Biochemist: The target is a thioredoxin family protein from Xanthocytophaga, possibly one domain of it: MKKISELDFSNEVIQTDGLQIVHFYNPYSSHSNDTDMILEELYKTHNDVNFFKINLLHCGMLCDRYGISLPCVLVFENGVLQDLLQDVITKDTLVTKLTSLLSSN

The starting nanobody, numbered sequentially along its chain, is: EVQLQASGGGFVQPGGSLRLSCAASGSTRRFLAMGWFRQAPGKEREFVSAIIDVSGVRSYYADSVKGRFTISRDNSKNTVYLQMNSLRAEDTATYYCAPGGPFNNKGAERYWGQGTQVTVSS

Structure prediction before any mutation:
Amino acid sequence: MKKISELDFSNEVIQTDGLQIVHFYNPYSSHSNDTDMILEELYKTHNDVNFFKINLLHCGMLCDRYGISLPCVLVFENGVLQDLLQDVITKDTLVTKLTSLLSSN
Amino acid sequence: EVQLQASGGGFVQPGGSLRLSCAASGSTRRFLAMGWFRQAPGKEREFVSAIIDVSGVRSYYADSVKGRFTISRDNSKNTVYLQMNSLRAEDTATYYCAPGGPFNNKGAERYWGQGTQVTVSS
Repeated sequence: MKKISELDFSNEVIQTDGLQIVHFYNPYSSHSNDTDMILEELYKTHNDVNFFKINLLHCGMLCDRYGISLPCVLVFENGVLQDLLQDVITKDTLVTKLTSLLSSN
Repeated sequence: EVQLQASGGGFVQPGGSLRLSCAASGSTRRFLAMGWFRQAPGKEREFVSAIIDVSGVRSYYADSVKGRFTISRDNSKNTVYLQMNSLRAEDTATYYCAPGGPFNNKGAERYWGQGTQVTVSS
């Protein structure tokens, strides 16, 4: 799963077609570690989806623009923010969400 | 395909007010970031305002409209509003709503429906 900075965000997420999943992680949070493990597993099985992670402690501009104050997973489709997945998330919930988004296209 | 319908435009004198509405059609999907954009004849579309609800509600405004325009959202109706006060001639444009927040992204253009005309003239 590709680690990006807020400087890369526009090119990698906003200006890119298709589905982008962005994990805003806190390196000191066990919930972020659990979410990261789930996303890494899905990354291996979903080649048509782009997965990114960005350090929440180093993305002040994006956090201000999106009102992000806690670890979360944002779902972008064709550069448009489609969904928010909060802290603790199950693999089944995320798979269900991805299936819905891909089938609507 | 989801399209966003802007409504509420009209003719108004300088100093007047209008309230625009933006509603989604054909989708149950909720957009966490919604924006207002406008385009005057012969000019490029420009950002006006955005509302984002990720870890709390945050609103953005172009410098030209700060203090005069207020964006708001009614989640129960999946509707976004733009209250425009103290209107000026330079606010004359077609107003569009789209997902995407304050970022200029090409993907948001897929959701633009017909805009609503705002004309400020004496």

Structural biologist: Every structure and binding outcome here is a computational prediction, not a measurement.

Biochemist: What does Phe103Glu do in the nanobody's CDR3?

Structural biologist: It is predicted to strengthen binding, and this mutant becomes the baseline. The starting design cannot be placed reliably on the target. With glutamate, a complex emerges in which the new side chain forms a salt bridge with the target's Arg65. That charge pairing, impossible for phenylalanine, probably helps locate the loop.

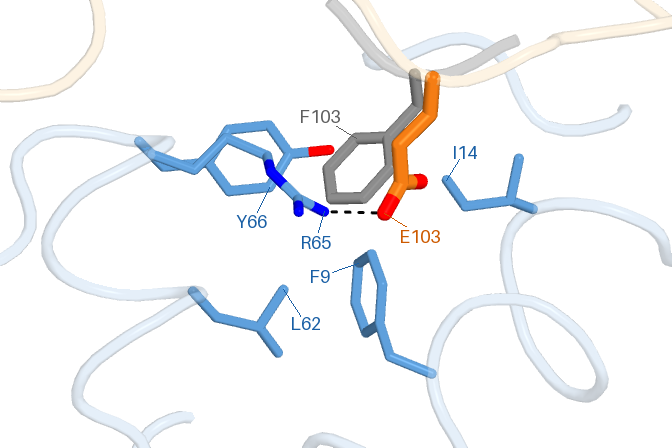
Phe103Glu near the target's Ile14, Arg65 and Tyr66, with the old side chain gray, the new one orange and target residues blue. Only one of the repeated predictions is pictured each time, with dashes for its possible hydrogen bonds; the text goes by what most predictions agree on, which may be fewer bonds.

Biochemist: And Ser55Phe, in CDR2?

Structural biologist: A large predicted gain, so we carry it forward. Serine made a hydrogen bond to the backbone of the target's Gly67. Phenylalanine lies against Gly67, Ile68, Cys72, Leu84 and Gln86, while its backbone bonds to that of the target's Tyr66. Covering this largely nonpolar patch seems to outweigh losing a salt bridge between the binder's Arg58 and the target's Asp64.

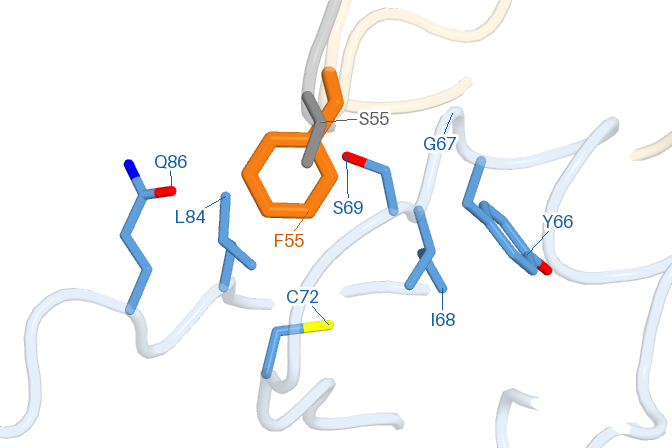
Ser55Phe with the target's Gly67, Ile68, Cys72 and Leu84.

Biochemist: What about Val54Ala, next door?

Structural biologist: The modelled interaction is essentially unchanged, and the baseline stays. Valine touches the target's Tyr66 and Leu84. Alanine keeps only Tyr66, but the binder's Leu32 now reaches Leu84, which may compensate.

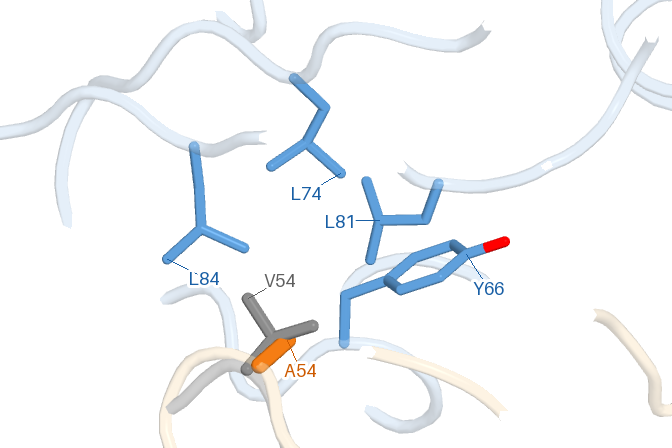
Val54Ala beside the target's Tyr66 and Leu84.

Biochemist: Suppose Val54Ala comes together with Asn105Trp, in CDR3.

Structural biologist: That mutant is more likely to bind, by the model, and both replacements enter the baseline. Ala54 here touches the target's Tyr66 and Leu84, as valine did. Like asparagine, Trp105 rests against the target's Ile14 and Gly79 and bonds to the Asn78 backbone, though it loses the bond to Gly79. The binder's Arg110 also gains a salt bridge with the target's Asp17. Since Val54Ala alone is neutral, I suspect the broad ring helps, but Asn105Trp is not tested by itself.

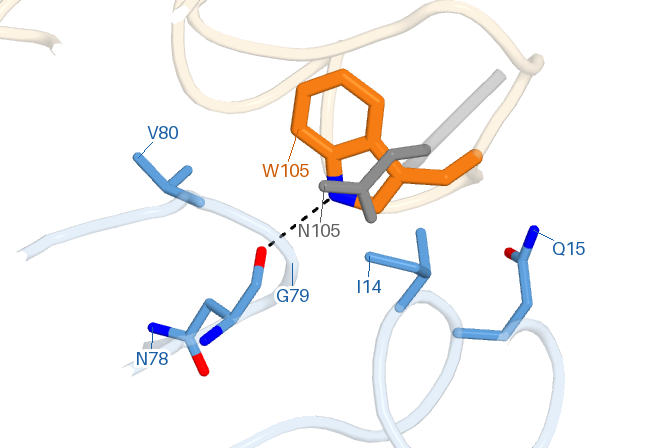
Asn105Trp with the target's Ile14, Asn78 and Gly79.

Biochemist: How does Phe55Val fare with Tyr111Thr, in CDR3?

Structural biologist: The pair is predicted to weaken binding severely, so neither is kept. In the baseline, Phe55 covers the target's patch around Ile68 and Leu84, and Tyr111 meets the target's Val80. With both rings exchanged for short, branched side chains, no dependable complex emerges. Lost nonpolar surface is a plausible cause, but we cannot divide the blame.

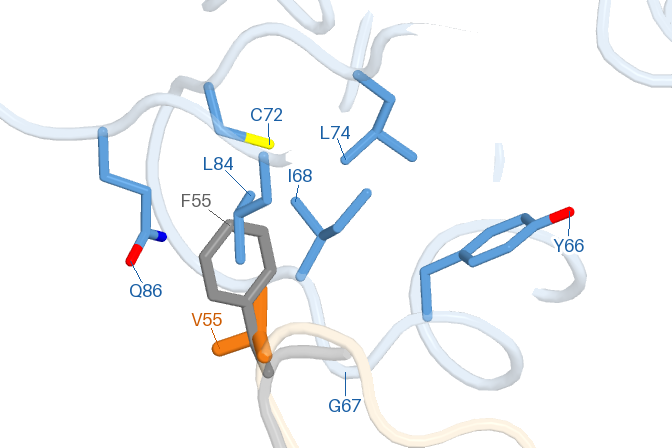
Phe55Val near the target's Ile68, Cys72 and Leu84.

Biochemist: What happens with Pro99Ile, at the start of CDR3?

Structural biologist: The modelled interaction gets much weaker, and we keep proline. It sits against the target's Val80, whereas the isoleucine mutant has no trustworthy placement. Both side chains are nonpolar, so proline may matter by restraining the loop's backbone, or isoleucine may simply not fit.

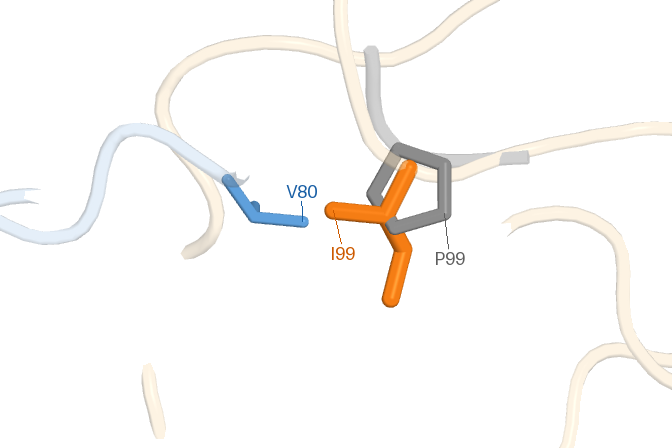
Pro99Ile beside the target's Val80.

Biochemist: And removing a side chain altogether, with Phe55Gly?

Structural biologist: That gives a predicted loss, so Phe55 stays. Glycine preserves the backbone hydrogen bond with the target's Tyr66, but the ring's contacts all vanish, and the binder's Arg58 no longer rests against the target's Arg65. The backbone bond apparently cannot make up for the uncovered patch.

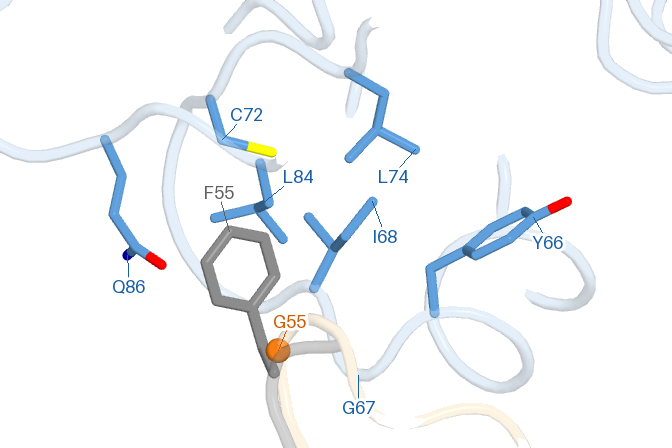
Phe55Gly with the target's Tyr66, Ile68 and Leu84.

Biochemist: What does Leu32Phe do in CDR1?

Structural biologist: Predicted binding hardly moves, and leucine remains. It touches the target's Leu81 and Asp83, and phenylalanine extends that to Gln82 and Leu84. Meanwhile the binder's Arg58 loses its packing against the target's Arg65. There seems to be room for a ring, but no net reward.

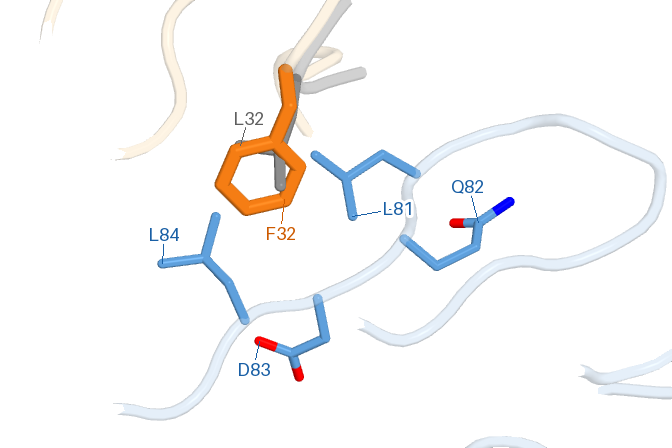
Leu32Phe along the target's Leu81, Gln82, Asp83 and Leu84.

Biochemist: How about Ile52Tyr, in CDR2?

Structural biologist: The mutant is far less likely to bind, by the model, and is dropped. Tyrosine touches the target's Arg65 and Tyr66 just as isoleucine does, but CDR3 rearranges. Glu103 loses its hydrogen bond to the target's Ser10, Trp105 leaves the target's Ile14, and Asn104 trades its bond with the target's Gln15 for contacts with Ile14 and Gly79. Perhaps the bulkier side chain disturbs how the loops sit together.

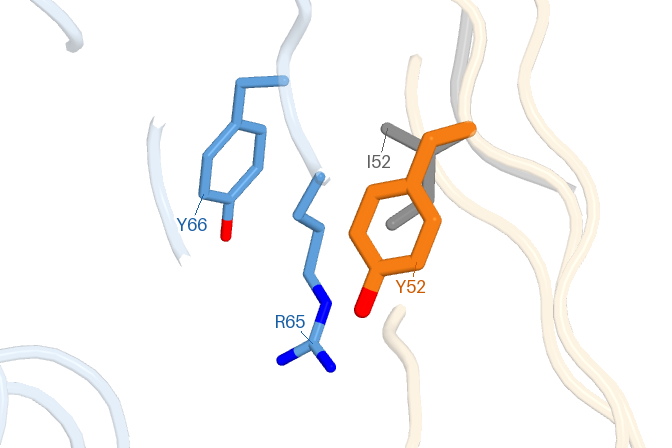
Ile52Tyr beside the target's Arg65 and Tyr66.

Biochemist: What comes of Trp105Phe?

Structural biologist: There is no appreciable predicted change, so the baseline holds. Phenylalanine keeps tryptophan's contacts with the target's Ile14 and Gly79 and adds Val80, which the binder's Phe31 lets go. The hydrogen bond to the target's Asn78 backbone disappears, suggesting that aromatic packing matters more here than that bond.

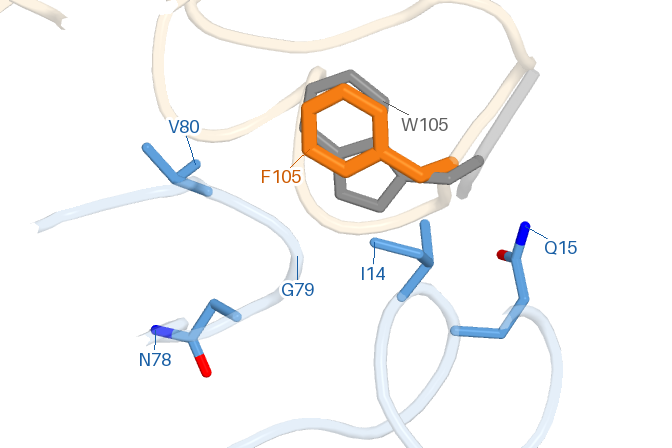
Trp105Phe with the target's Ile14, Gly79 and Val80.

Biochemist: And Trp105Arg?

Structural biologist: Arginine is predicted to weaken binding, and tryptophan stays. It forms a salt bridge with the target's Asp17 and bonds to the backbones of Ile14 and Asn78, but gives up the ring's packing against Ile14 and Gly79. The binder's Tyr60 also loses its bond to the target's Asp64 backbone. Polar contacts, which must compete with water, seem a poor exchange here.

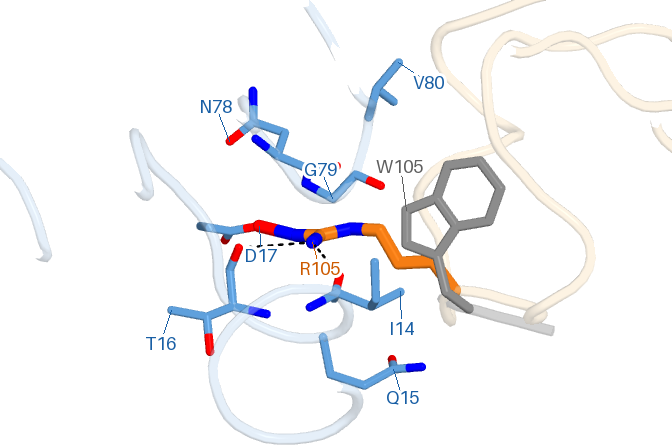
Trp105Arg near the target's Ile14, Asp17 and Asn78.

Biochemist: What about the neighbouring replacement, Asn104Thr?

Structural biologist: The modelled interaction gets weaker, so it is not adopted. Both residues use their backbone to bond to the target's Gln15, and the only contact lost is between the binder's Tyr60 and the target's Asp64. The local contacts don't explain this result.

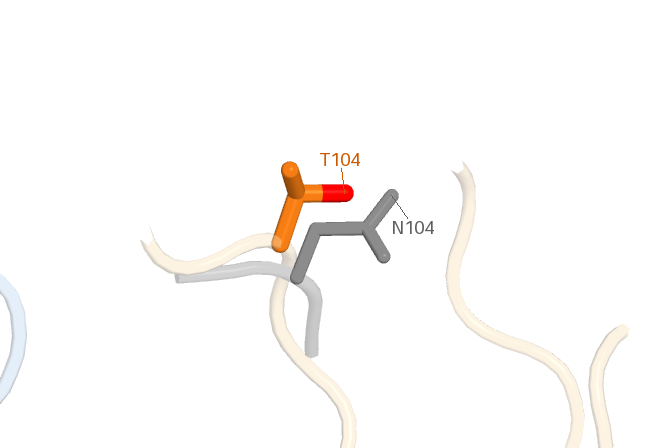
Asn104Thr, with no target residue close enough to be drawn.

Biochemist: What if Phe31Tyr, in CDR1, is combined with Phe55Asn?

Structural biologist: A large predicted loss follows, and the baseline stands. Tyr31 touches the target's Val80 as phenylalanine did. Asn55 bonds to the target's Gln86 and Gly67 backbone, but abandons Ile68, Cys72, Leu84 and the backbone bond with Tyr66. The binder's Ala54 also leaves Tyr66. The disruption centres on position 55, though this pair alone cannot establish the cause.

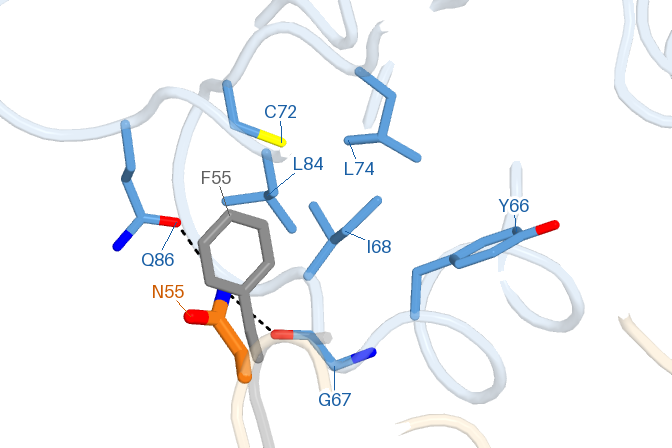
Phe55Asn with the target's Tyr66, Gly67 and Gln86.

Biochemist: And Leu32Phe together with Asn104Leu?

Structural biologist: This mutant is less likely to bind, by the model, so we keep neither. Phe32 again adds the target's Gln82 and Leu84 to leucine's contacts. Leu104 loses the backbone bond to the target's Gln15 and settles against Ile14 and Gly79, while the binder's Trp105 loses its hold on Ile14 and Asn78. As Leu32Phe alone is neutral, Leu104 may be competing with Trp105 for the same surface.

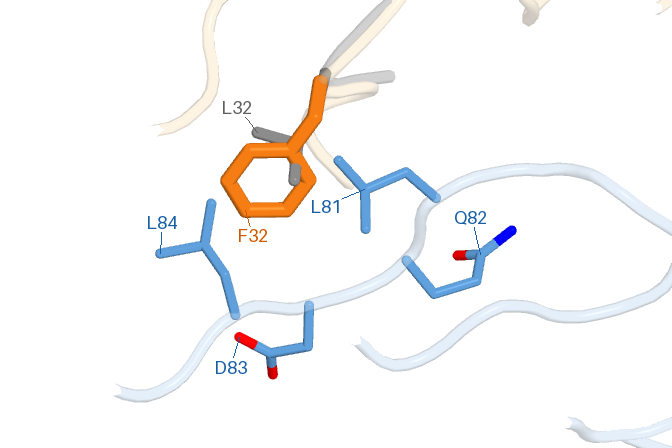
Leu32Phe beside the target's Leu81, Gln82, Asp83 and Leu84.

Biochemist: What does Phe55Asn do by itself?

Structural biologist: It is predicted to weaken binding greatly, even without Phe31Tyr, and Phe55 remains. Asparagine again bonds to the target's Gly67 and Gln86 and this time touches Leu84, but misses Ile68, Cys72 and the Tyr66 backbone. CDR3 also loses contacts with the target's Ser10, Ile14 and Gln15. Glycine costs less, so the missing ring is probably only part of the reason. Asparagine, like the original serine, may favor a bond to Gly67 over the one to Tyr66.

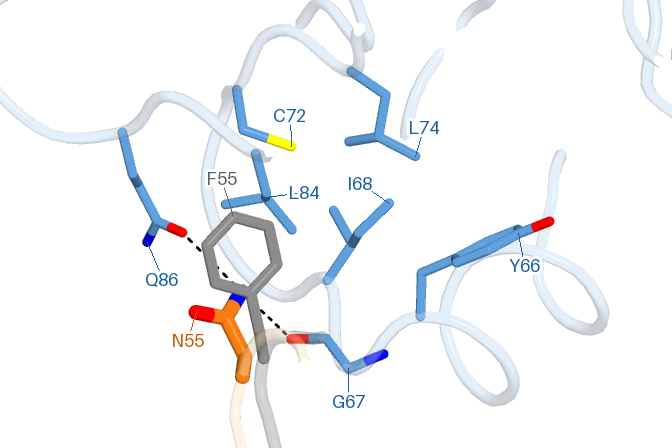
Phe55Asn near the target's Gly67, Leu84 and Gln86.

Biochemist: And the reversion Glu103Phe?

Structural biologist: The modelled interaction becomes far weaker, so glutamate stays. In the baseline it pairs with the target's Arg65, bonds to Ser10 and leans against Ile14. With phenylalanine, the nanobody again has no reliable placement, despite the other replacements. That supports reading Glu103 as a polar anchor.

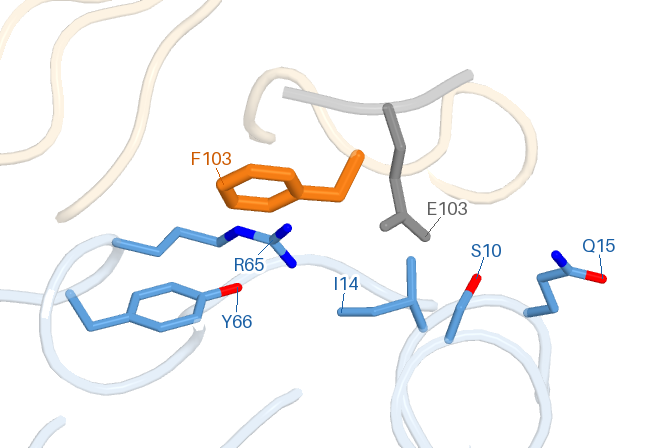
Glu103Phe with the target's Ser10, Ile14 and Arg65.

Biochemist: Which design comes out best overall?

Structural biologist: The baseline carrying Val54Ala, Ser55Phe, Phe103Glu and Asn105Trp. It is far more likely to bind than the start, by the model, though its predicted interface is only moderately confident. Its sequence is: EVQLQASGGGFVQPGGSLRLSCAASGSTRRFLAMGWFRQAPGKEREFVSAIIDAFGVRSYYADSVKGRFTISRDNSKNTVYLQMNSLRAEDTATYYCAPGGPENWKGAERYWGQGTQVTVSS

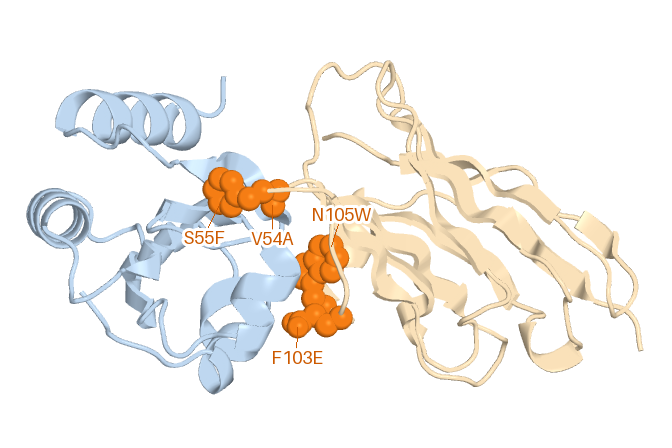
The final complex, with the target pale blue, the binder pale orange and side chains that differ from the start as orange spheres.

Biochemist: So what does this target want from a binder?

Structural biologist: The predictions favor an acidic anchor and aromatic cover for its nonpolar patches. On the binder, that means glutamate at 103, facing the target's Arg65 and Ser10; phenylalanine at 55, over the target's Ile68, Cys72 and Leu84; and tryptophan or phenylalanine at 105, against the target's Ile14 and Gly79.

Around these, they favor keeping the binder's Ile52 against the target's Arg65 and Tyr66, Pro99 against Val80, and Asn104 by Gln15. Binder position 54 tolerates alanine or valine, and 32 leucine or phenylalanine. They disfavor small or polar residues at 55, phenylalanine at 103, arginine at 105, tyrosine at 52, isoleucine at 99, and threonine or probably leucine at 104. Above all, they disfavor trading the aromatic packing at 55 and 105 for extra polar contacts.